# Editing a nanobody against a DUF3303 domain-containing protein

Our target is a DUF3303 domain-containing protein: MLFMVIEHFRGGNPLPVYNRFRSQGRLAPEGLTYVSSWVSEDLTTCYQVMETKERKLLDEWIANWNDVVDFEVVPVITSAEASSKVFRNGSE

We start from this nanobody, numbered sequentially along its chain: EVQLVESGGGLVQPGRSLTLSCAASGFIDDYDYIGWYRQAPGKQRELVAAIFRGGPEYADSVKGRFTISRDNAKNSIYLQMNSLRPEDTALYYCAALSFGKPRDYWGQGTQVTVSS

Here is the predicted structure of the unmutated complex.
């Protein structure tokens, strides 16, 4: 399962997140994999793709950061997967 | 894949010096933070010294006493610890951390004990 995790730094402030990462790392449980991320040019928002077989692992990870980040979690698929579903499932 | 192995810890008297070594296997050149962290009993792990994008970064408590260096040919990272104090007593970890990498890497640690 892929998730787009939208991270809004609380107060628009990235420093608490980057400081914790610098001292403790990502704090991701085993079985939750970072795929890729992008940060808005104003440094207020991170758009991050995470992969796991268990939604619980994503929730455990979020709990380590929820004091400094407001999260939005969106289940996603790749564009290739979406294309296959649109033309295969939608034509029926 | 990365493996990090620390060495050089031990028991030393206050005011003495010690050199820690970290042998890395695997590619670490594009990690954001490559360096040394420590954890004292009952405390959270903290940054000691790391190489960040071409420059060293030090915790305030060790500035002027500790020096980080890297030997690219040996794929090794060193921490020279001078003027050691009892409060430097901790388990010292080598680490490679990056926001842009799937995994953080931590060594198993080497103990430094500063006691008279």
């Amino acid at each position: 399962m892929l998730f787009m995790v939208i991270e809004h730094f609380r107060g628009g402030n990235p420093l608490p997140v980057y400081n914790r990462f610098r001292s403790q790392g990502r704090l991701a449980p085993e079985g939750l994999t970072y795929v890729s991320s992008w940060v808005s040019e104003d440094l207020t928002t991170c758009y991050q793709v995470m992969e796991t077989k268990e939604r619980k692992l994503l929730d455990e990870w979020i709990a380590n950061w929820n004091d400094v980040v407001d999260f939005e979690v969106v289940p996603v698929i790749t564009s290739a997967e979406a294309s296959s579903k649109v033309f295969r499932n939608g034509s029926e | 894949e990365v493996q990090l192995v620390e060495s050089g810890g031990g028991l030393v008297q206050p005011g003495r010096s010690l050199t820690l070594s970290c042998a890395a296997s695997g590619f670490i050149d594009d990690y954001d933070y490559i360096g040394w962290y420590r954890q004292a009993p009952g405390k959270q792990r903290e940054l000691v010294a790391a190489i960040f994008r071409g420059g060293p970064e030090y915790a305030d408590s060790v500035k002027g006493r500790f020096t980080i260096s890297r030997d690219n040919a040996k794929n090794s990272i060193y921490l020279q610890m001078n003027s050691l104090r009892p409060e430097d007593t901790a388990l010292y970890y080598c680490a490679a951390l990056s926001f842009g990498k799937p995994r953080d890497y931590w060594g198993q640690g080497t103990q430094v004990t500063v006691s008279s």

Every structure and outcome here is a model's prediction, and none comes from an experiment.

## 1. L97I

Let's begin in the binder's CDR3, where L97 rests against target F21 and G25. In this model, L97I appears to leave the binder no better or worse at binding the target. Isoleucine keeps F21 and lets go of G25, which suggests that this contact with G25 is dispensable. The parent sequence, meaning our best design so far, stays as it is.

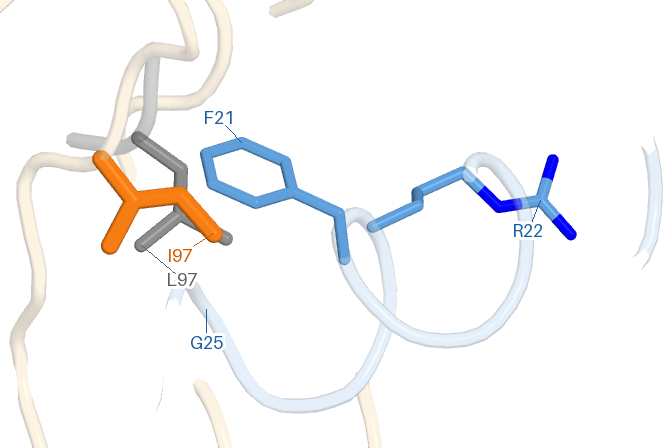
L97I beside target F21, R22 and G25, with the old side chain gray, the new one orange and target residues blue. Dashes in these pictures mark polar contacts in a single prediction; only those that persist from model to model count as bonds in the text.

## 2. P102L

Further along the loop, binder P102 only grazes target Y34. The P102L change is predicted to hurt binding. The model cannot place this design with confidence, so we have no new contacts to read. Perhaps the proline ring, which restricts the backbone, helps shape CDR3.

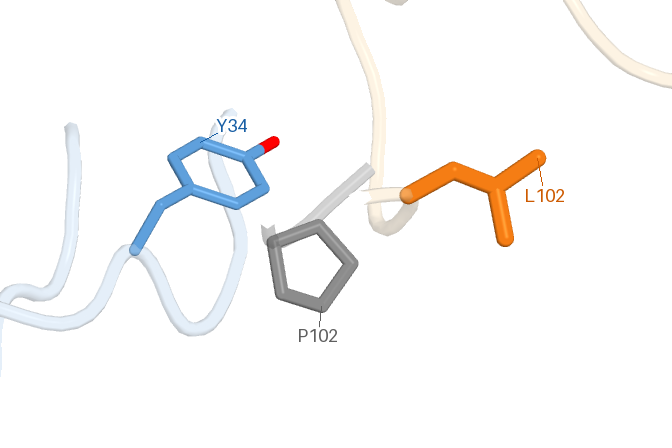
P102L laid onto the parent sequence's pose, near target Y34.

## 3. P102D

What about a negative charge in place of that proline, at the edge of target Y34? Engineered into the parent sequence, P102D loosens predicted binding. Again the pose is uncertain. With a greasy and a charged replacement both falling short, losing proline itself looks like the problem.

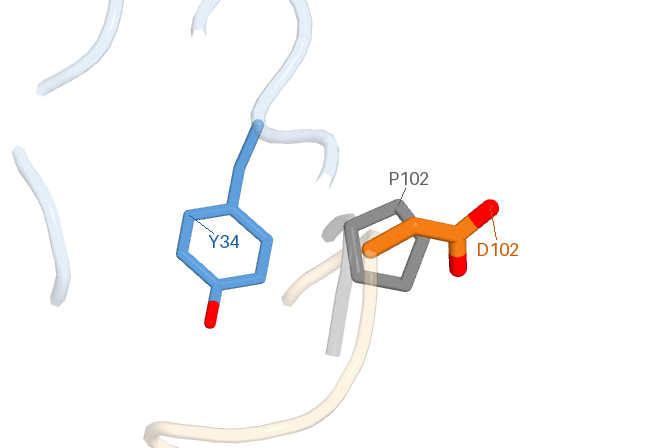
P102D near target Y34.

## 4. E57D

Over in CDR2, binder E57 lies against target R22 and forms a salt bridge with it. In this model, E57D appears to leave the binder far better at binding the target.

Aspartate keeps the salt bridge without the packing, and elsewhere binder P102 gains a backbone-to-backbone hydrogen bond with target Y34. The shorter, less flexible acid may hold the arginine while letting the nanobody settle more favorably. We carry E57D forward.

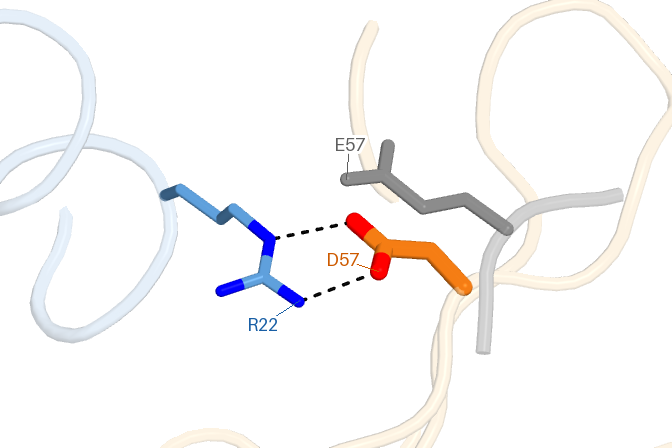
E57D beside target R22.

## 5. F99Y+G100D

Now two edits together. Binder F99 sits against target Y18 and F21, with backbone hydrogen bonds to target R26 and Y34, both of which binder G100 just brushes. The F99Y+G100D change is predicted to help binding.

Yet Y99 and D100 make the same contacts as their predecessors, and binder Y37 loses its hydrogen bond to the backbone of target R22. The contacts don't explain the gain, and we can't credit either edit alone. Both join the parent sequence.

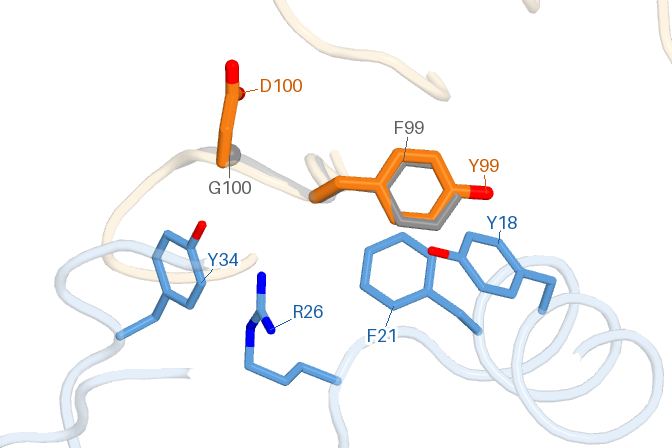
F99Y+G100D with target Y18, F21, R26 and Y34.

## 6. S98G

Next door, binder S98 hydrogen-bonds to target R26 through its backbone. Engineered into the parent sequence, S98G tightens predicted binding.

That bond needs no side chain, and it survives. Meanwhile binder Y37 recovers its bond to the backbone of target R22, and binder D100 gains one to target Y34. Glycine allows backbone angles that other residues resist, so it may let the loop fit more comfortably. We keep S98G.

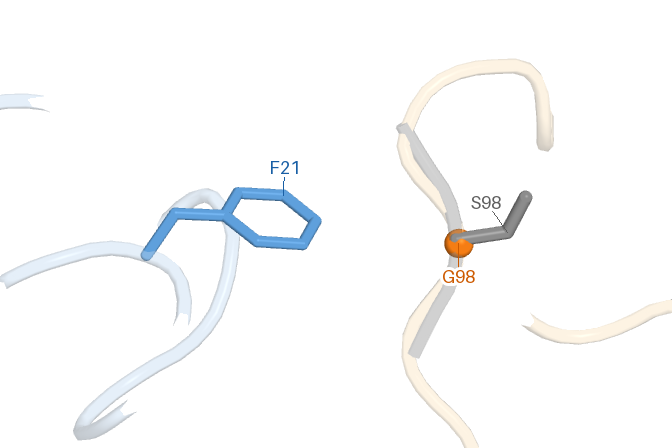
S98G near target F21.

## 7. D104I

Binder D104 hydrogen-bonds to the backbone of target R26, and here it becomes isoleucine. In this model, D104I appears to leave the binder far worse at binding the target. No reliable pose emerges, but a hydrocarbon side chain cannot make that bond, which is a plausible cause.

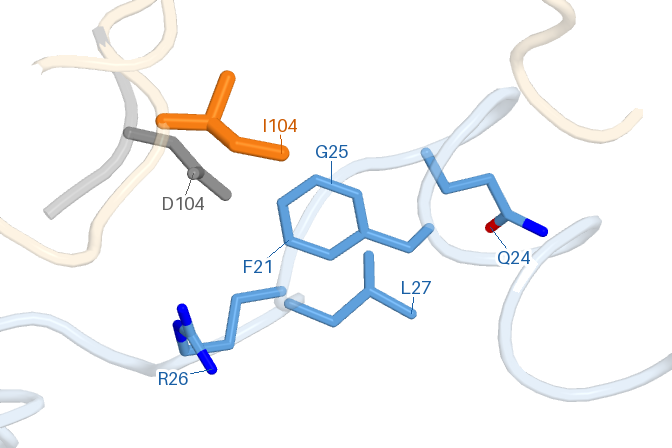
D104I laid onto the parent sequence's pose, with target F21, Q24, G25, R26 and L27.

## 8. Y33G

Let's turn to CDR1, where binder Y33 leans on F21 and R22 in a target helix. The Y33G change is predicted to hurt binding badly.

Glycine makes no lasting contact. Binder L47 and W106 come away from target R22 and Q24, respectively, while binder F52 meets R22 and binder D104 meets target G25. Those new contacts apparently cannot replace a broad aromatic ring.

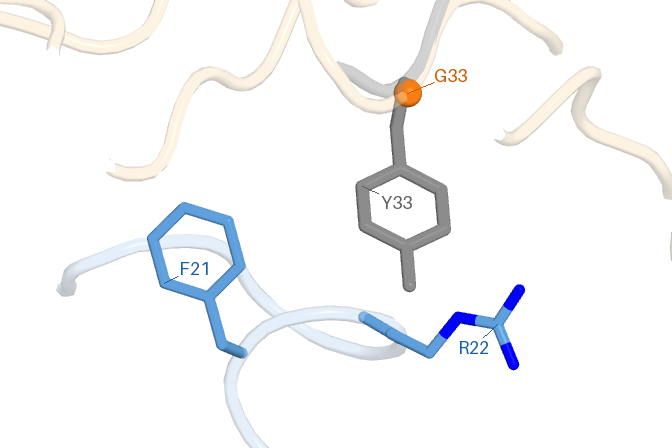
Y33G beside target F21 and R22.

## 9. P102L

We return to P102L, now in a parent sequence whose P102 makes a backbone-to-backbone hydrogen bond with target Y34. In this setting, the edit greatly loosens predicted binding. Leucine keeps the bond, so the contacts don't account for the drop. Proline's stiffness may be what is missing.

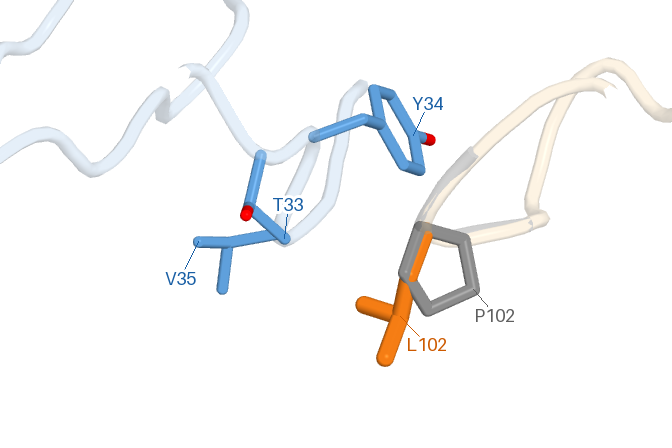
P102L with target T33, Y34 and V35.

## 10. D104N

Suppose binder D104, bonded to the backbone of target R26, keeps its size but loses its charge. In this model, D104N appears to leave the binder far worse at binding.

Asparagine only skims target F21 and R26. Binder L97 also slips off F21, and binder P102 loses its bond to target Y34. Taken with D104I, this suggests that the carboxylate, a strong hydrogen-bond acceptor, anchors much of CDR3.

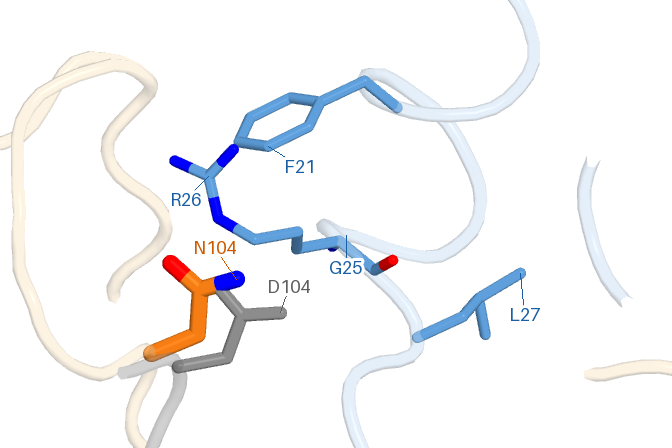
D104N with target F21, G25, R26 and L27.

## 11. Y33V+D57Q

This design alters binder Y33, which covers target F21 and R22, and binder D57, the salt-bridge partner of R22. The Y33V+D57Q change hurts predicted binding severely.

Valine finds no steady contact, and glutamine hardly reaches R22. Binder Y37 and F52 replace L47 against that arginine, binder D104 meets target G25, and binder P102 loses its bond to target Y34. The missing ring, the missing charge or both could be responsible.

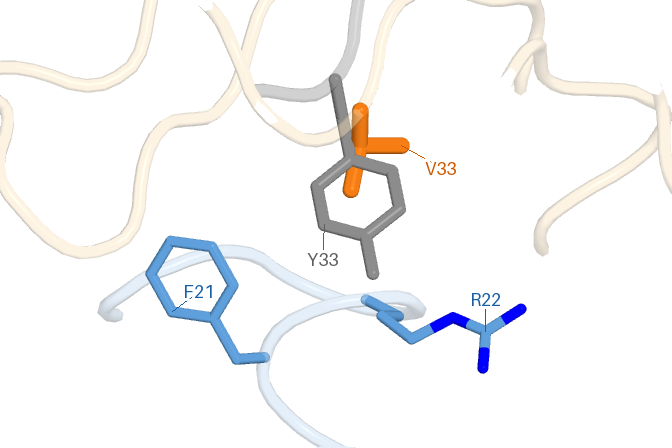
The Y33V edit beside target F21 and R22.

## 12. D57E

Here binder D57, paired with target R22, goes back to glutamate. Engineered into the parent sequence, D57E loosens computed binding. The salt bridge remains, and binder D104 even picks up contact with target G25. As in design 4, the length of the acid seems to matter when the charge is the same.

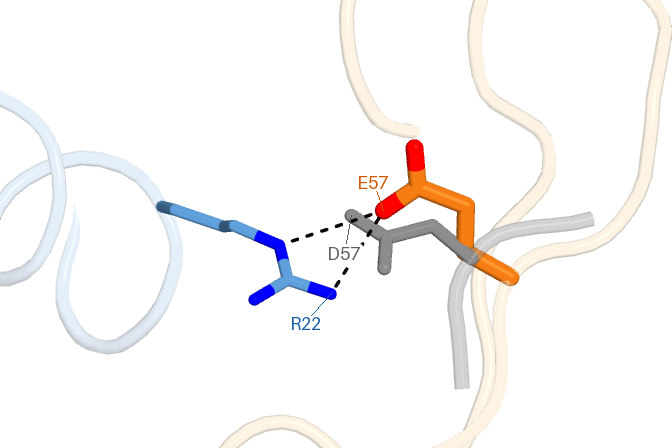
D57E beside target R22.

## 13. Y33V

Now take Y33V alone, replacing the binder's ring against target F21 and R22. In this model, it appears to leave the binder far worse at binding.

Valine scarcely touches R22, where binder F52 takes over from L47. Binder D57 loses its salt bridge, and binder P102 its bond to target Y34. So this edit is damaging even without D57Q, probably because valine, although hydrophobic, is too short to fill the space.

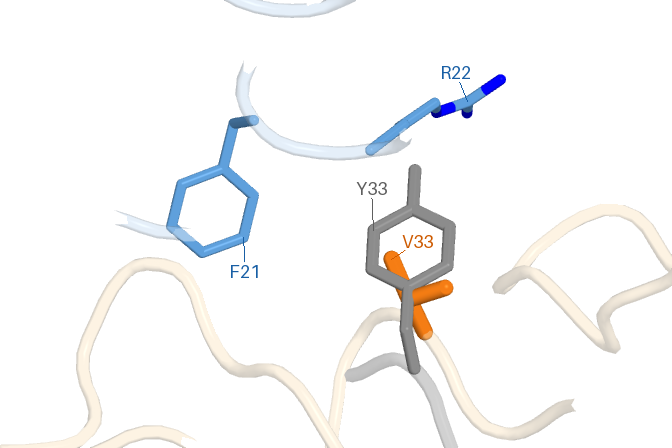
Y33V with target F21 and R22.

## 14. Y33F+D100Y

Binder Y33, on target F21 and R22, gives up its hydroxyl, while binder D100, hydrogen-bonded to target Y34, becomes tyrosine. The Y33F+D100Y change is predicted to hurt binding.

F33 holds the same contacts, and Y100 trades the hydrogen bond for packing against Y34. Binder Y99 gains a bond to the backbone of target Y18, and binder W106 leaves target Q24. We might suspect the bond lost at position 100, but this design cannot separate the edits.

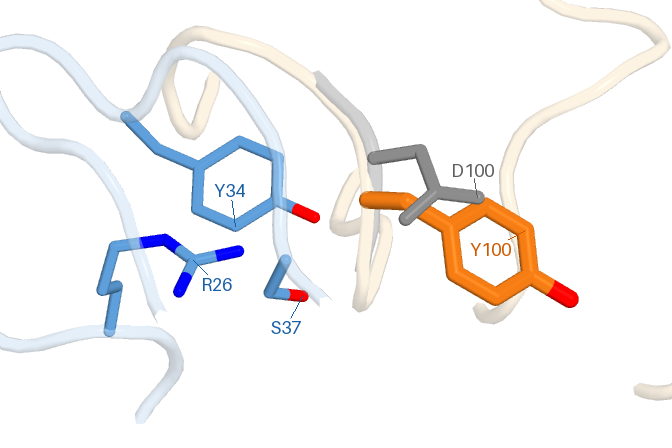
The D100Y edit with target R26, Y34 and S37.

## 15. P102I

Binder P102, whose backbone pairs with that of target Y34, now becomes isoleucine. Built into the parent sequence, P102I loosens modelled binding. The backbone bond persists, just as it does with leucine in design 9. Again we can infer that proline contributes through loop shape.

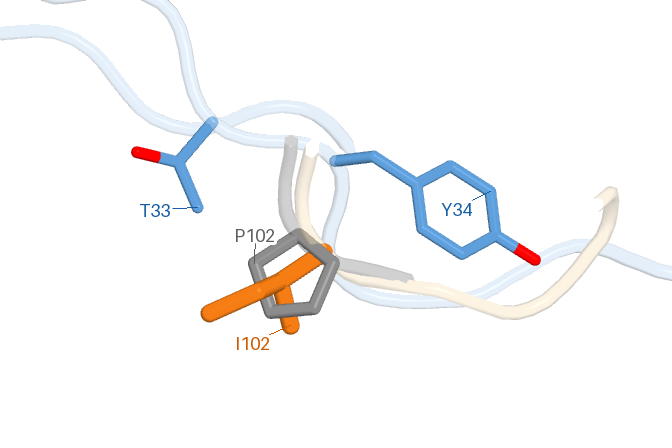
P102I with target T33 and Y34.

## 16. Y33E

Binder Y33 touches target F21 and the positively charged R22, so what happens with an acid there? In this model, Y33E appears to leave the binder much worse at binding.

Glutamate reaches R22 but loses F21, and binder Y37 and L47 give up their hydrogen bond and packing with R22. Binder R45, F52 and D104 gain contacts with target Q24, R22 and G25, respectively. It seems that neither these nor a complementary charge make up for the ring.

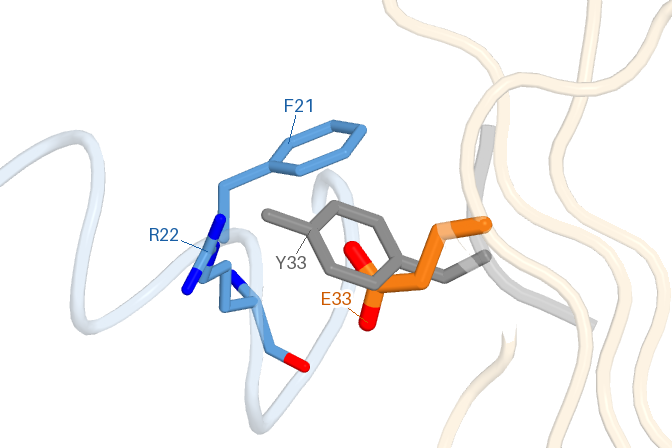
Y33E beside target F21 and R22.

## 17. D100H

Back in CDR3, binder D100 hydrogen-bonds to target Y34. The D100H change hurts predicted binding. Histidine merely brushes target R26 and Y34, although binder Y99 gains a bond to the backbone of target Y18. This time the edit stands alone, which strengthens the case that aspartate's hydrogen bond is useful.

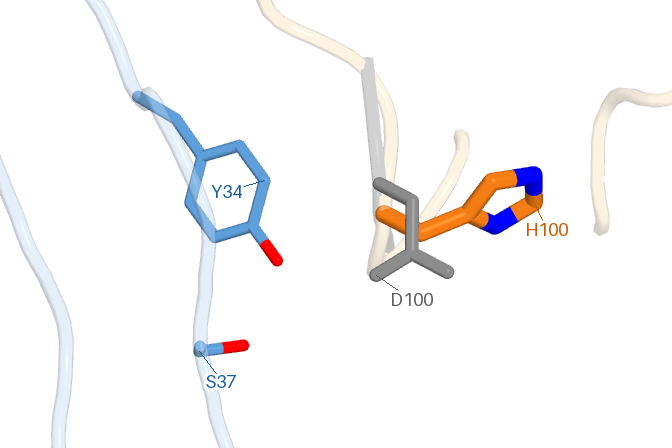
D100H with target Y34 and S37.

## 18. Y33N+Y58V

Two binder tyrosines change here: Y33, which lies on target F21 and R22, and Y58, which only grazes R22. Engineered into the parent sequence, Y33N+Y58V sharply loosens predicted binding. N33 makes just glancing contact with R22, and V58 has no stable partner. The other edits at position 33 point to that ring, though Y58V may contribute.

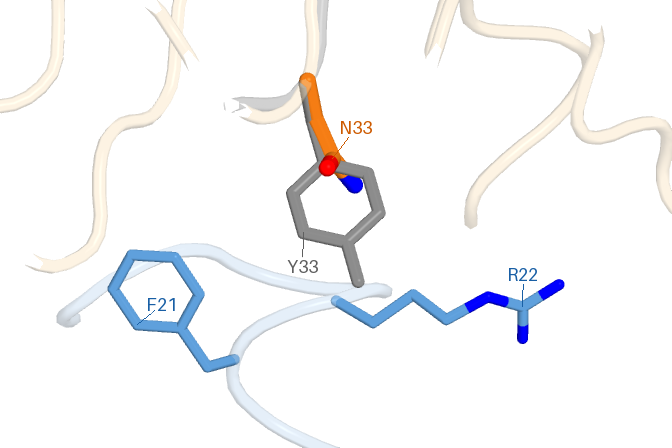
The Y33N edit beside target F21 and R22.

## 19. Y33D

Now a short acid replaces binder Y33 against target F21 and R22. In this model, Y33D appears to leave the binder far worse at binding the target. We get no trustworthy pose, but aspartate presumably lacks the reach and flat surface needed to cover those residues.

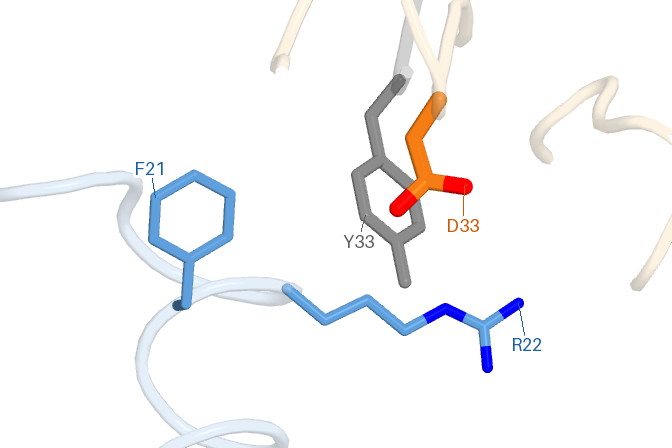
Y33D with target F21 and R22.

## What this target wants from a binder

Our best overall is design 6, which carries E57D+S98G+F99Y+G100D and is predicted to bind far better than the start.

Here is its sequence: EVQLVESGGGLVQPGRSLTLSCAASGFIDDYDYIGWYRQAPGKQRELVAAIFRGGPDYADSVKGRFTISRDNAKNSIYLQMNSLRPEDTALYYCAALGYDKPRDYWGQGTQVTVSS

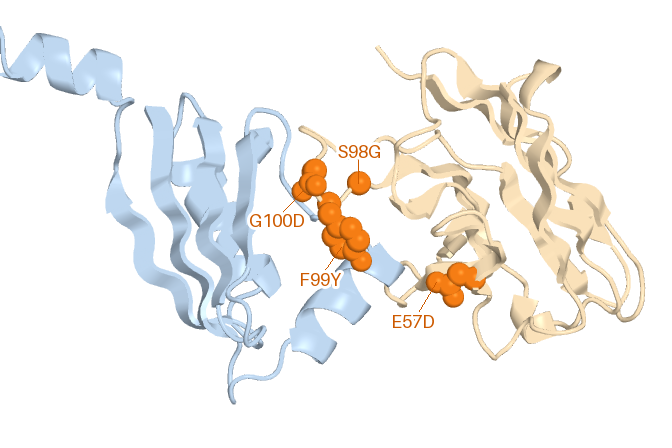
The whole final complex, with the target pale blue, the binder pale orange and the side chains that differ from the start as orange spheres.

So what should you take away? Against the target helix, the predictions favor an aromatic ring at binder position 33, covering target F21 and R22, and a short acid at 57, pairing with R22. Binder L97 and Y99 add hydrophobic surface around target F21, with isoleucine tolerated at 97 and Y99 also reaching target Y18. The binder's framework joins in through Y37, L47 and W106, along target R22 to Q24.

Around target R26 and Y34, the predictions favor a CDR3 shaped for hydrogen bonding: glycine at 98, proline at 102, and aspartates at 100 and 104. They argue most strongly against small or acidic replacements for binder Y33 and against removing the carboxylate of binder D104. They also discourage lengthening the binder's D57, enlarging its D100 or replacing its P102, even when the contacts appear to survive.